Substitutions in a 65-residue minibinder against an Orn/Lys/Arg decarboxylase N-terminal domain protein

The target is the Orn/Lys/Arg decarboxylase, N-terminal domain protein from Limosilactobacillus.

Target sequence: MAKLKIATTDDAKQYFTTNRKLVDVHDTDFVDVSAVVIDEDDIDVLEAVRKTEFGIPVFIETKNPDAVDAKILSQIYQLIDTNDKYDQNLVNRSIDHAATKYESKILPPFFKELQSYVRDLLVRNI

Starting binder sequence: SISKRELRRKLRPVIEGKFRRDYRRYYGRLPESPEEIEEYERQREHFVRAHMRRIMRWADKNVFN

In silico complex, binder last:
Amino acid sequence: MAKLKIATTDDAKQYFTTNRKLVDVHDTDFVDVSAVVIDEDDIDVLEAVRKTEFGIPVFIETKNPDAVDAKILSQIYQLIDTNDKYDQNLVNRSIDHAATKYESKILPPFFKELQSYVRDLLVRNI
Amino acid sequence: SISKRELRRKLRPVIEGKFRRDYRRYYGRLPESPEEIEEYERQREHFVRAHMRRIMRWADKNVFN
Repeated sequence: MAKLKIATTDDAKQYFTTNRKLVDVHDTDFVDVSAVVIDEDDIDVLEAVRKTEFGIPVFIETKNPDAVDAKILSQIYQLIDTNDKYDQNLVNRSIDHAATKYESKILPPFFKELQSYVRDLLVRNI
Repeated sequence: SISKRELRRKLRPVIEGKFRRDYRRYYGRLPESPEEIEEYERQREHFVRAHMRRIMRWADKNVFN
């Protein structure tokens, strides 16, 4: 199975590396995305992700983890504390693990399945 | 031919079924308590809206154009 993309921002991508392709969170509908990595200035992206997919792991980078609302914490995979205990190797492994786990449930085969279903309906209705 | 309304009607149970299977696979069971069921139904509706939007957008471009 080909690896899916990580959706991120120019600011957030500074704090991790990956062998997956990247896409800006504003340039995707999340269909081919296996993880989202944003910072606290982009929390509204979390709402957009949850309205479209419930299972995509979301990481939020922050310099002030104590300020993050508990409701936000319950909706994300992990905070990345960029101030205190920044360990890029640990961060990279956490993102890779979450994305890999999500990819086992992947959305692209289902979208192709829906396309096939629509085409089959059209043939039968002709 | 099929109308967009009829296509959405036929797609909905397929998408809901996928959500149910994914939920069960991810959590190991279906929701049991009233609180779990309420959250399940909310998540299911978001899942349906997202996938319906994507497939209908594709259909507009590739089927109904």

All structures and binding effects described here are computed, and none has been measured.

Candidate 1, K18R/V63F, alters the binder's Lys18, which rests on target Phe110, and Val63, which rests on target Leu122. The variant is thought to leave the binder about as able to bind as before. Arg18 still meets Phe110, Phe63 spreads over the target's Val118, Arg119 and Leu122, and binder Ile2, Phe47 and Phe64 gain contacts. The added contacts bring no clear benefit, and the starting design remains the running best.

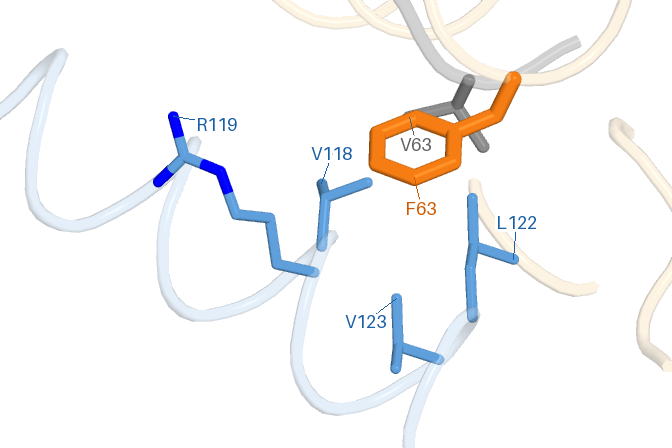
V63F in the superposed designs, with the old side chain in gray, the new one in orange and target Val118, Arg119 and Leu122 in blue. In every panel, a dashed line is a polar contact in that particular model; the text goes by what most predictions agree on, which may be fewer bonds.

Candidate 2 is L11D/F19L/H46V/I55V. Binder Leu11 lies against target Tyr117 and Val118, Phe19 against Phe54, and Ile55 against Phe111, Leu114 and Gln115, while His46 only grazes Thr52. The predicted effect on target engagement is a large reduction. No reliable bound structure emerges. A carboxylate placed against nonpolar side chains is a plausible cause, as is the shrinking of two hydrophobic contact residues.

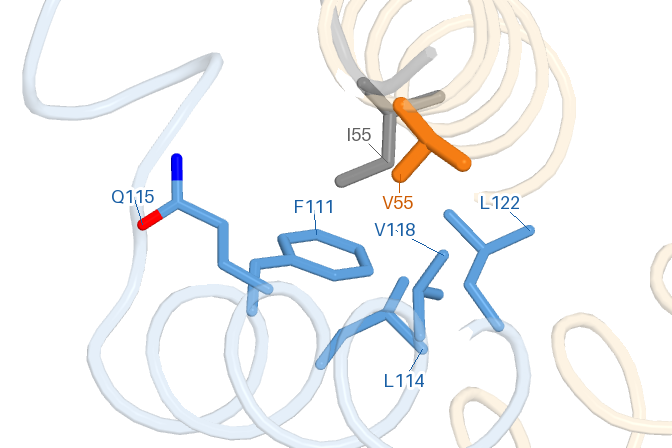
I55V beside target Phe111, Leu114, Gln115 and Val118.

Candidate 3, H46E/W58L, replaces the binder's His46, at the fringe of target Thr52, and Trp58, which covers target Phe111, Gln115, Val118 and Arg119. The prediction places it below the running best, and its position on the target is uncertain. Leucine probably cannot span the surface that the broad indole ring covers, although the new charge at position 46 may contribute.

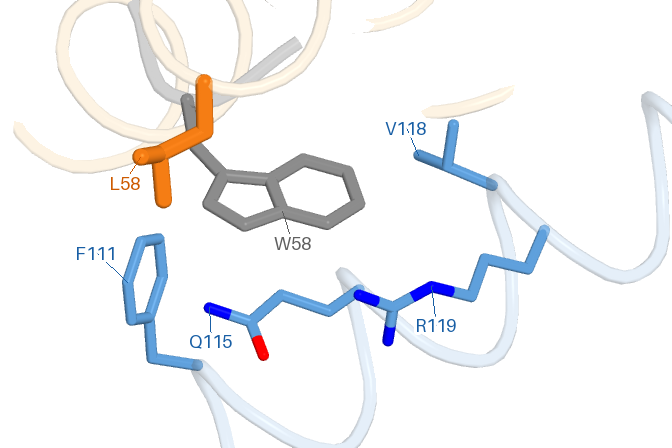
W58L overlaid on the earlier pose, near target Phe111, Gln115, Val118 and Arg119.

Candidate 4 is I2A/L11E/I15F/K18P. Binder Ile2 brushes target Leu122 and Asn125, Leu11 contacts Tyr117 and Val118, Ile15 contacts Phe110 and Leu114, and Lys18 contacts Phe110. The set appears to impair modelled binding, and yields no dependable pose. Glutamate again brings charge to a hydrophobic contact, and proline, lacking a backbone NH, may distort the binder's first helix.

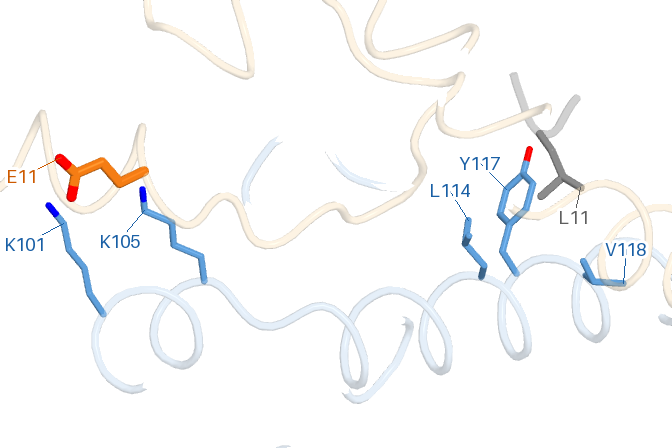
L11E overlaid on the earlier pose, with target Leu114, Tyr117 and Val118.

Candidate 5, K18L/R54K, changes binder Lys18, on target Phe110, and Arg54, on target Val31 and Phe111. With these substitutions the complex is predicted to weaken, and the binder cannot be placed with confidence. Lysine keeps the charge of arginine but lacks its flat guanidinium group, which may matter beside an aromatic ring. The leucine could equally be responsible.

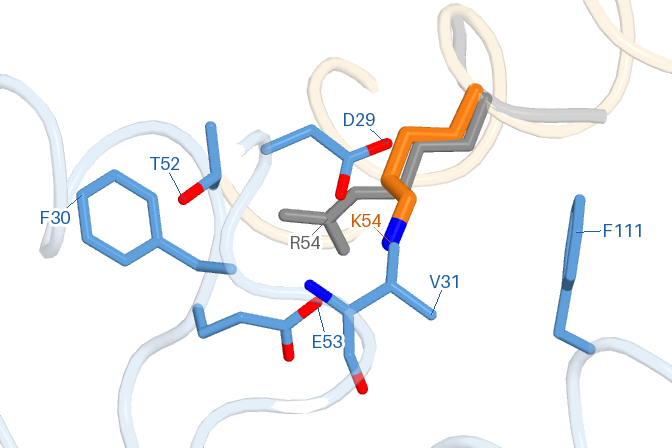
R54K near target Val31 and Phe111, superposed on the earlier pose.

Candidate 6 is L11A/V14I/I15T/H51R. Binder Leu11 and Val14 both touch target Tyr117, with Leu11 also on Val118; Ile15 and His51 both touch Phe110, with Ile15 also on Leu114. This variant is expected to be less able to bind, and its docking is unresolved. Alanine and threonine remove nonpolar bulk while arginine adds charge, which together probably make a poorer match for this hydrophobic face.

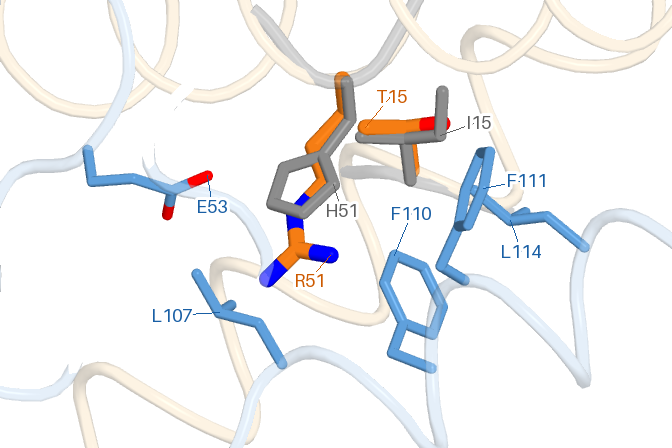
H51R and I15T overlaid on the earlier pose, with target Leu107, Phe110, Phe111 and Leu114.

Candidate 7, K18S/A50E, involves binder Lys18, against target Phe110, and Ala50, which has no lasting contact. Computed engagement is reduced relative to the running best, with no trustworthy pose. Serine is likely too short to reach the ring, and a glutamate at position 50 may be repelled by the target's nearby Asp29 and Glu53.

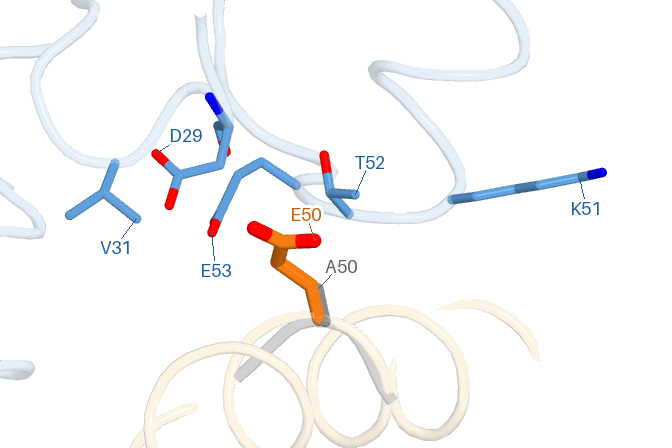
A50E near target Asp29, Val31 and Glu53, superposed on the earlier pose.

Candidate 8 is L11V/A50Y/H51S/W58V. Binder Ala50 is free of the target, whereas Leu11 meets target Tyr117 and Val118, His51 meets Phe110, and Trp58 meets Phe111, Gln115, Val118 and Arg119. The calculation ranks it below the running best and settles on no clear binding mode. Three contact residues shrink at once, probably leaving gaps that a tyrosine elsewhere cannot make up for.

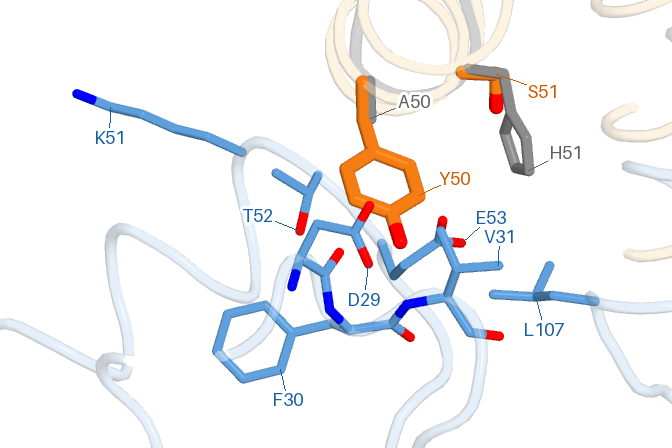
A50Y and H51S overlaid on the earlier pose, near target Val31, Glu53 and Leu107.

Candidate 9, I2V/L11H, alters binder Ile2, in slight contact with target Leu122 and Asn125, and Leu11, against Tyr117 and Val118. The pair appears to impair predicted binding severely, and the bound geometry is uncertain. Since the Ile2 change is conservative and peripheral, the polar imidazole at position 11 is the likelier cause.

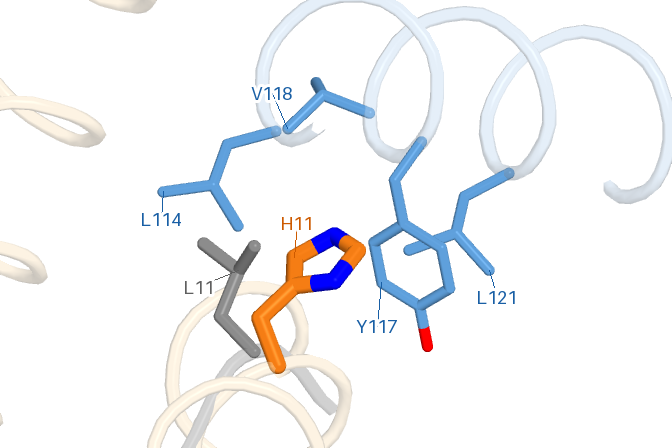
L11H among target Leu114, Tyr117, Val118 and Leu121, superposed on the earlier pose.

Candidate 10, Y26H/E39I/A50K/K61E, changes four binder residues that make no stable contact with the target. Owing to this set, the modelled complex strengthens greatly, and it becomes the running best. Lys50 lies along target Val31, forms a salt bridge with Glu53 and hydrogen-bonds to Tyr102. His26 meets target Phe54, Ile39 grazes Lys51, and Glu61 stays clear. Binder Arg42 and Gln43 now reach target Thr52, and Gln43 bonds to the backbone of target Arg50. Lysine seems well suited here, offering a nonpolar stem to the valine and a charged tip to the polar groups, but its share of the gain is not isolated.

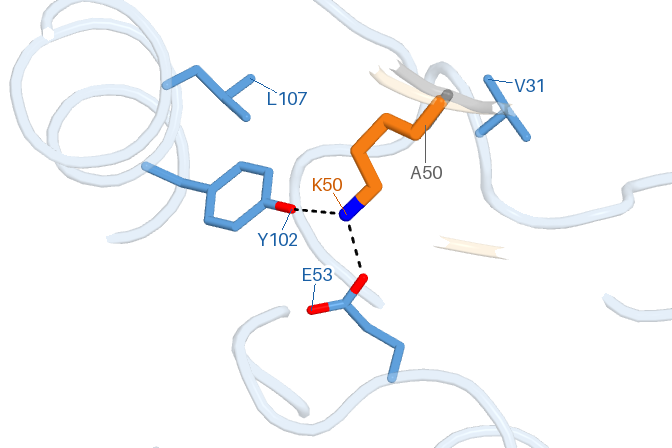
A50K in the superposed designs, with target Val31, Glu53, Tyr102 and Leu107.

Candidate 11 adds I2V/L7M/F19M/R54E to this new design. Binder Ile2 skims target Leu122 and Asn125, Leu7 touches Val118, Phe19 touches Phe54, and Arg54 touches Met1 and Phe111. The variant is thought to be much less able to bind. Both methionines keep their predecessors' partners and Val2 meets Asn125, but Glu54 hardly reaches Phe111, and binder Arg42 leaves target Thr52. The shorter, oppositely charged residue at position 54 is a reasonable suspect.

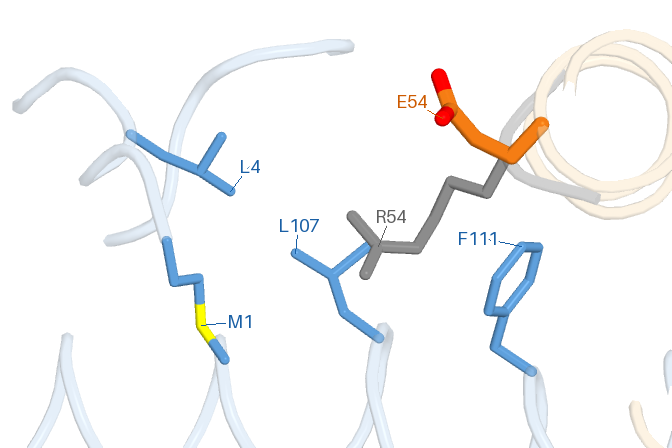
R54E with target Met1, Leu4, Leu107 and Phe111.

Candidate 12 is G17A/D22L/H26F/K50R. Binder Gly17 is out of contact, Asp22 grazes target Phe54, His26 rests on it, and Lys50 engages Val31, Glu53 and Tyr102. Predicted engagement falls sharply relative to the running best. Yet Arg50 retains all three partners and adds a hydrogen bond to the Val31 backbone, Leu22 meets Phe54 and Ile106, and Phe26 stays on Phe54. Although binder Arg42 loses target Thr52, the contacts do not explain so large a drop.

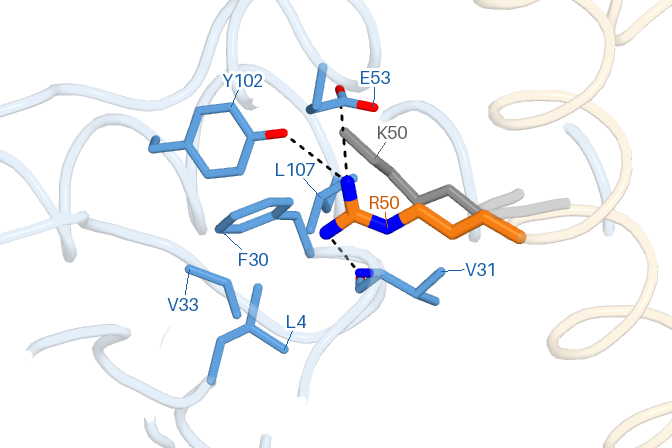
K50R with target Val31, Glu53, Tyr102 and Leu107.

Candidate 13 is Y23I/F47I/K50M/W58A. Binder Tyr23 contacts target Phe54, Phe47 contacts Phe110, Lys50 holds Val31, Glu53 and Tyr102, and Trp58 covers Phe111, Gln115, Val118 and Arg119. The prediction puts it far below the running best, without a credible pose. Three aromatic rings are gone and methionine cannot form a salt bridge, so several anchors probably fail together.

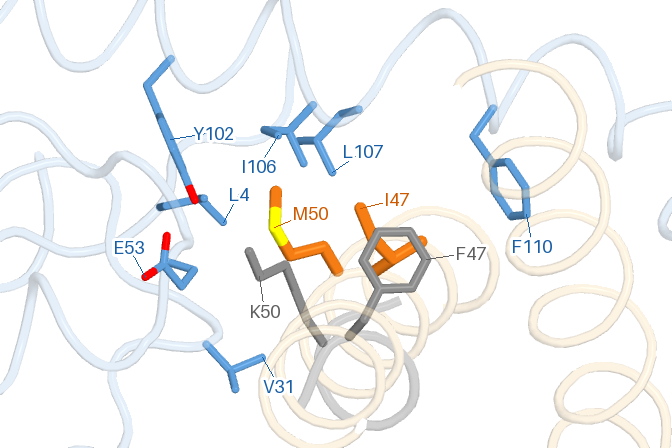
K50M and F47I near target Val31, Glu53, Tyr102 and Phe110.

Candidate 14, R24E/H51F, replaces binder Arg24, which has no persistent contact, and His51, which touches only target Phe110. The pair appears to improve computed binding and is carried forward as the running best. Phe51 nestles among target Leu107, Phe110, Phe111 and Leu114, while Glu24 stays off the interface. Binder His46, Lys50 and Ile55 gain target Phe30, Leu107 and Val118, respectively, though Arg42 leaves Thr52. A phenyl ring likely fills this hydrophobic hollow better than a polar imidazole, although an indirect effect of Glu24 is not excluded.

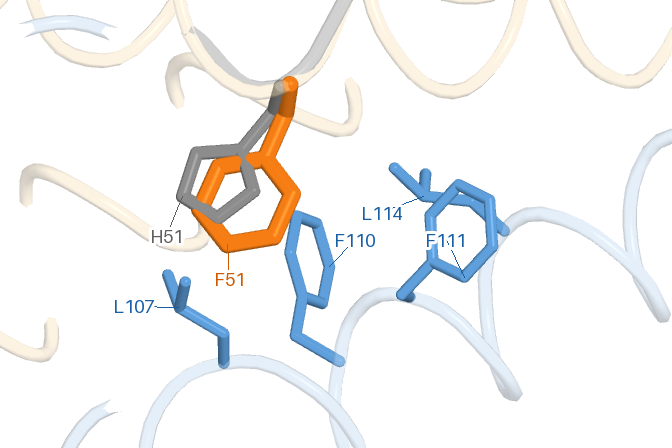
H51F with target Leu107, Phe110, Phe111 and Leu114.

Candidate 15 is Y27F/R42E/K50V/R53K. Binder Tyr27 lies on target Phe54, Arg42 sits near the like-charged Lys51, Lys50 engages Val31, Glu53, Tyr102 and Leu107, and Arg53 pairs with Asp29 and touches Val31. The complex is predicted to weaken considerably. Phe27 and Lys53 preserve the earlier contacts and Glu42 only brushes Lys51, but Val50 keeps Val31 alone. Losing the lysine's salt bridge and hydrogen bond probably outweighs any relief of repulsion at position 42.

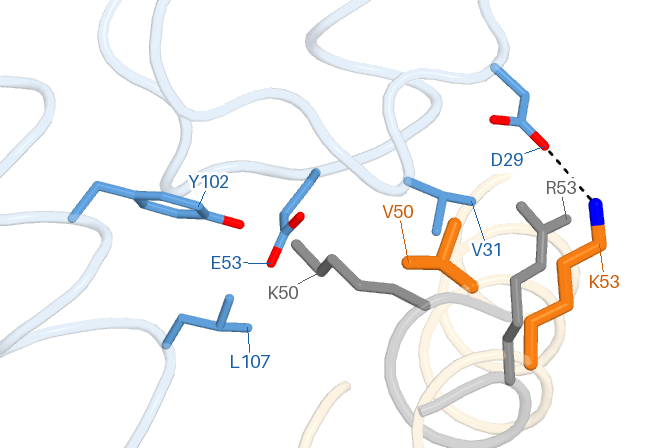
K50V and R53K with target Asp29, Val31, Glu53 and Tyr102.

Candidate 16, K50R/W58F, alters binder Lys50, with its partners Val31, Glu53, Tyr102 and Leu107 on the target, and Trp58, over target Phe111, Gln115, Val118 and Arg119. The variant is expected to be far less able to bind. Arg50 hydrogen-bonds to Tyr102 and the backbone of Phe30 and Val33 but no longer pairs with Glu53, and Phe58 loses Phe111. Either loss may matter, though arginine also fared poorly in candidate 12 with the salt bridge intact. Matching charge or aromatic character seems insufficient without matching shape.

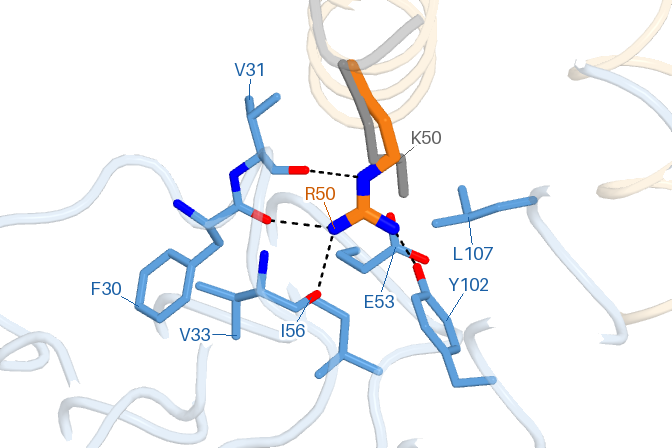
K50R with target Phe30, Val31, Val33, Glu53 and Tyr102.

Candidate 17 is L7I/F47L/F51H/R54N. Binder Leu7 touches target Val118, Phe47 touches Phe110, Phe51 sits among Leu107, Phe110, Phe111 and Leu114, and Arg54 touches Phe111 and bonds to the Val31 backbone. Modelled engagement is greatly reduced. Ile7, Leu47 and Asn54 make only glancing contacts, His51 meets just Ile106 and Phe110, and binder Arg53 loses target Asp29 and Val31. The center of the interface appears to loosen, consistent with a preference for phenylalanine at position 51.

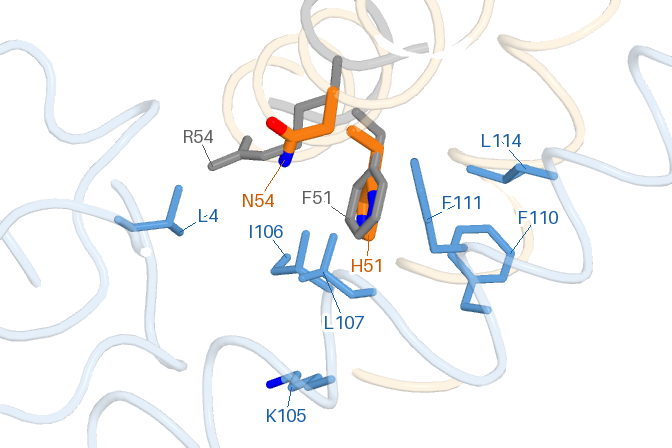
F51H and R54N near target Ile106, Leu107, Phe110, Phe111 and Leu114.

Candidate 18, I2L/Q43R, changes binder Ile2, at the edge of target Leu122 and Asn125, and Gln43, which touches target Thr52 and bonds to the Arg50 backbone. The computation places it far below the running best. Leu2 meets Leu121 and Leu122, and Arg43 keeps the glutamine's contacts while adding Phe54. However, binder Phe19 and Tyr27 lose Phe54, and Ile39 loses Lys51. The arginine may displace these neighbors, and it brings positive charge near the target's Arg50 and Lys51.

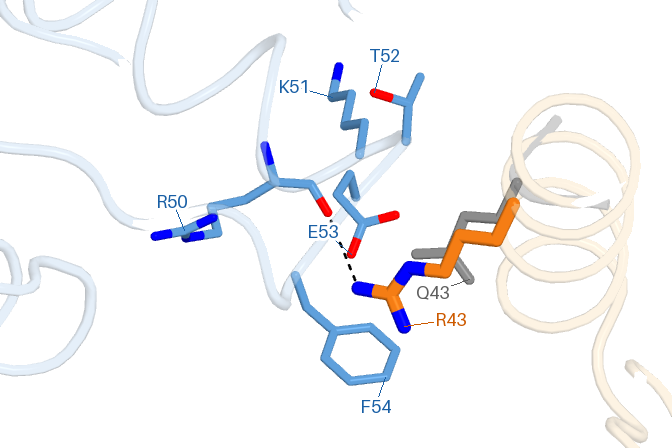
Q43R with target Arg50, Lys51, Thr52 and Phe54.

The best design overall is candidate 14, which carries R24E/Y26H/E39I/A50K/H51F/K61E. It is predicted to bind far better than the starting design, and its interface is modelled with confidence.

Final binder sequence: SISKRELRRKLRPVIEGKFRRDYERHYGRLPESPEEIEIYERQREHFVRKFMRRIMRWADENVFN

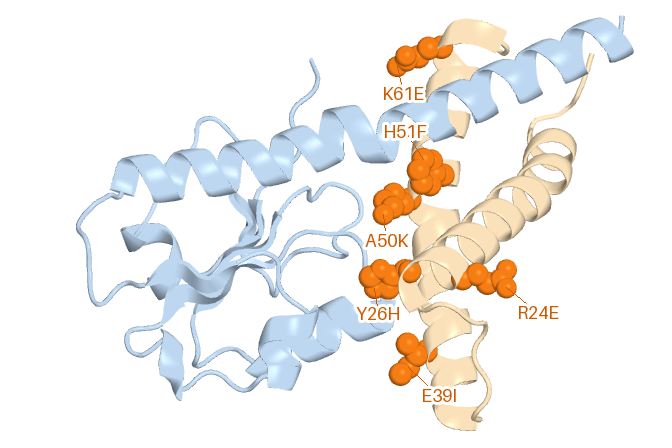
The whole final complex, with the target in pale blue, the binder in pale orange and side chains that differ from the start as orange spheres.

The predictions favor a binder that covers the target's hydrophobic face, from Leu107 to Leu122, with closely fitting nonpolar side chains. These are leucine at binder positions 7 and 11, isoleucine at 15 and 55, phenylalanine at 47 and 51, and tryptophan at 58. Binder Phe19, His26 and Tyr27 gather around a second site, target Phe54.

Beside these surfaces, the predictions favor long, basic side chains facing the target's acidic loops: lysine at binder position 50 for Glu53 and Tyr102, a positive charge at 53 for Asp29, and arginine at 54 for Phe111 and the Val31 backbone. Binder Gln43 supplies a neutral hydrogen bond to the backbone of target Arg50.

The predictions disfavor polar or smaller residues at binder position 11, smaller ones at 58, and the replacements tried for Lys50 and Arg54, even those that conserve charge. Additional contacts alone do not reliably improve predicted binding. Because every candidate combines substitutions, each preference at a single position remains an inference.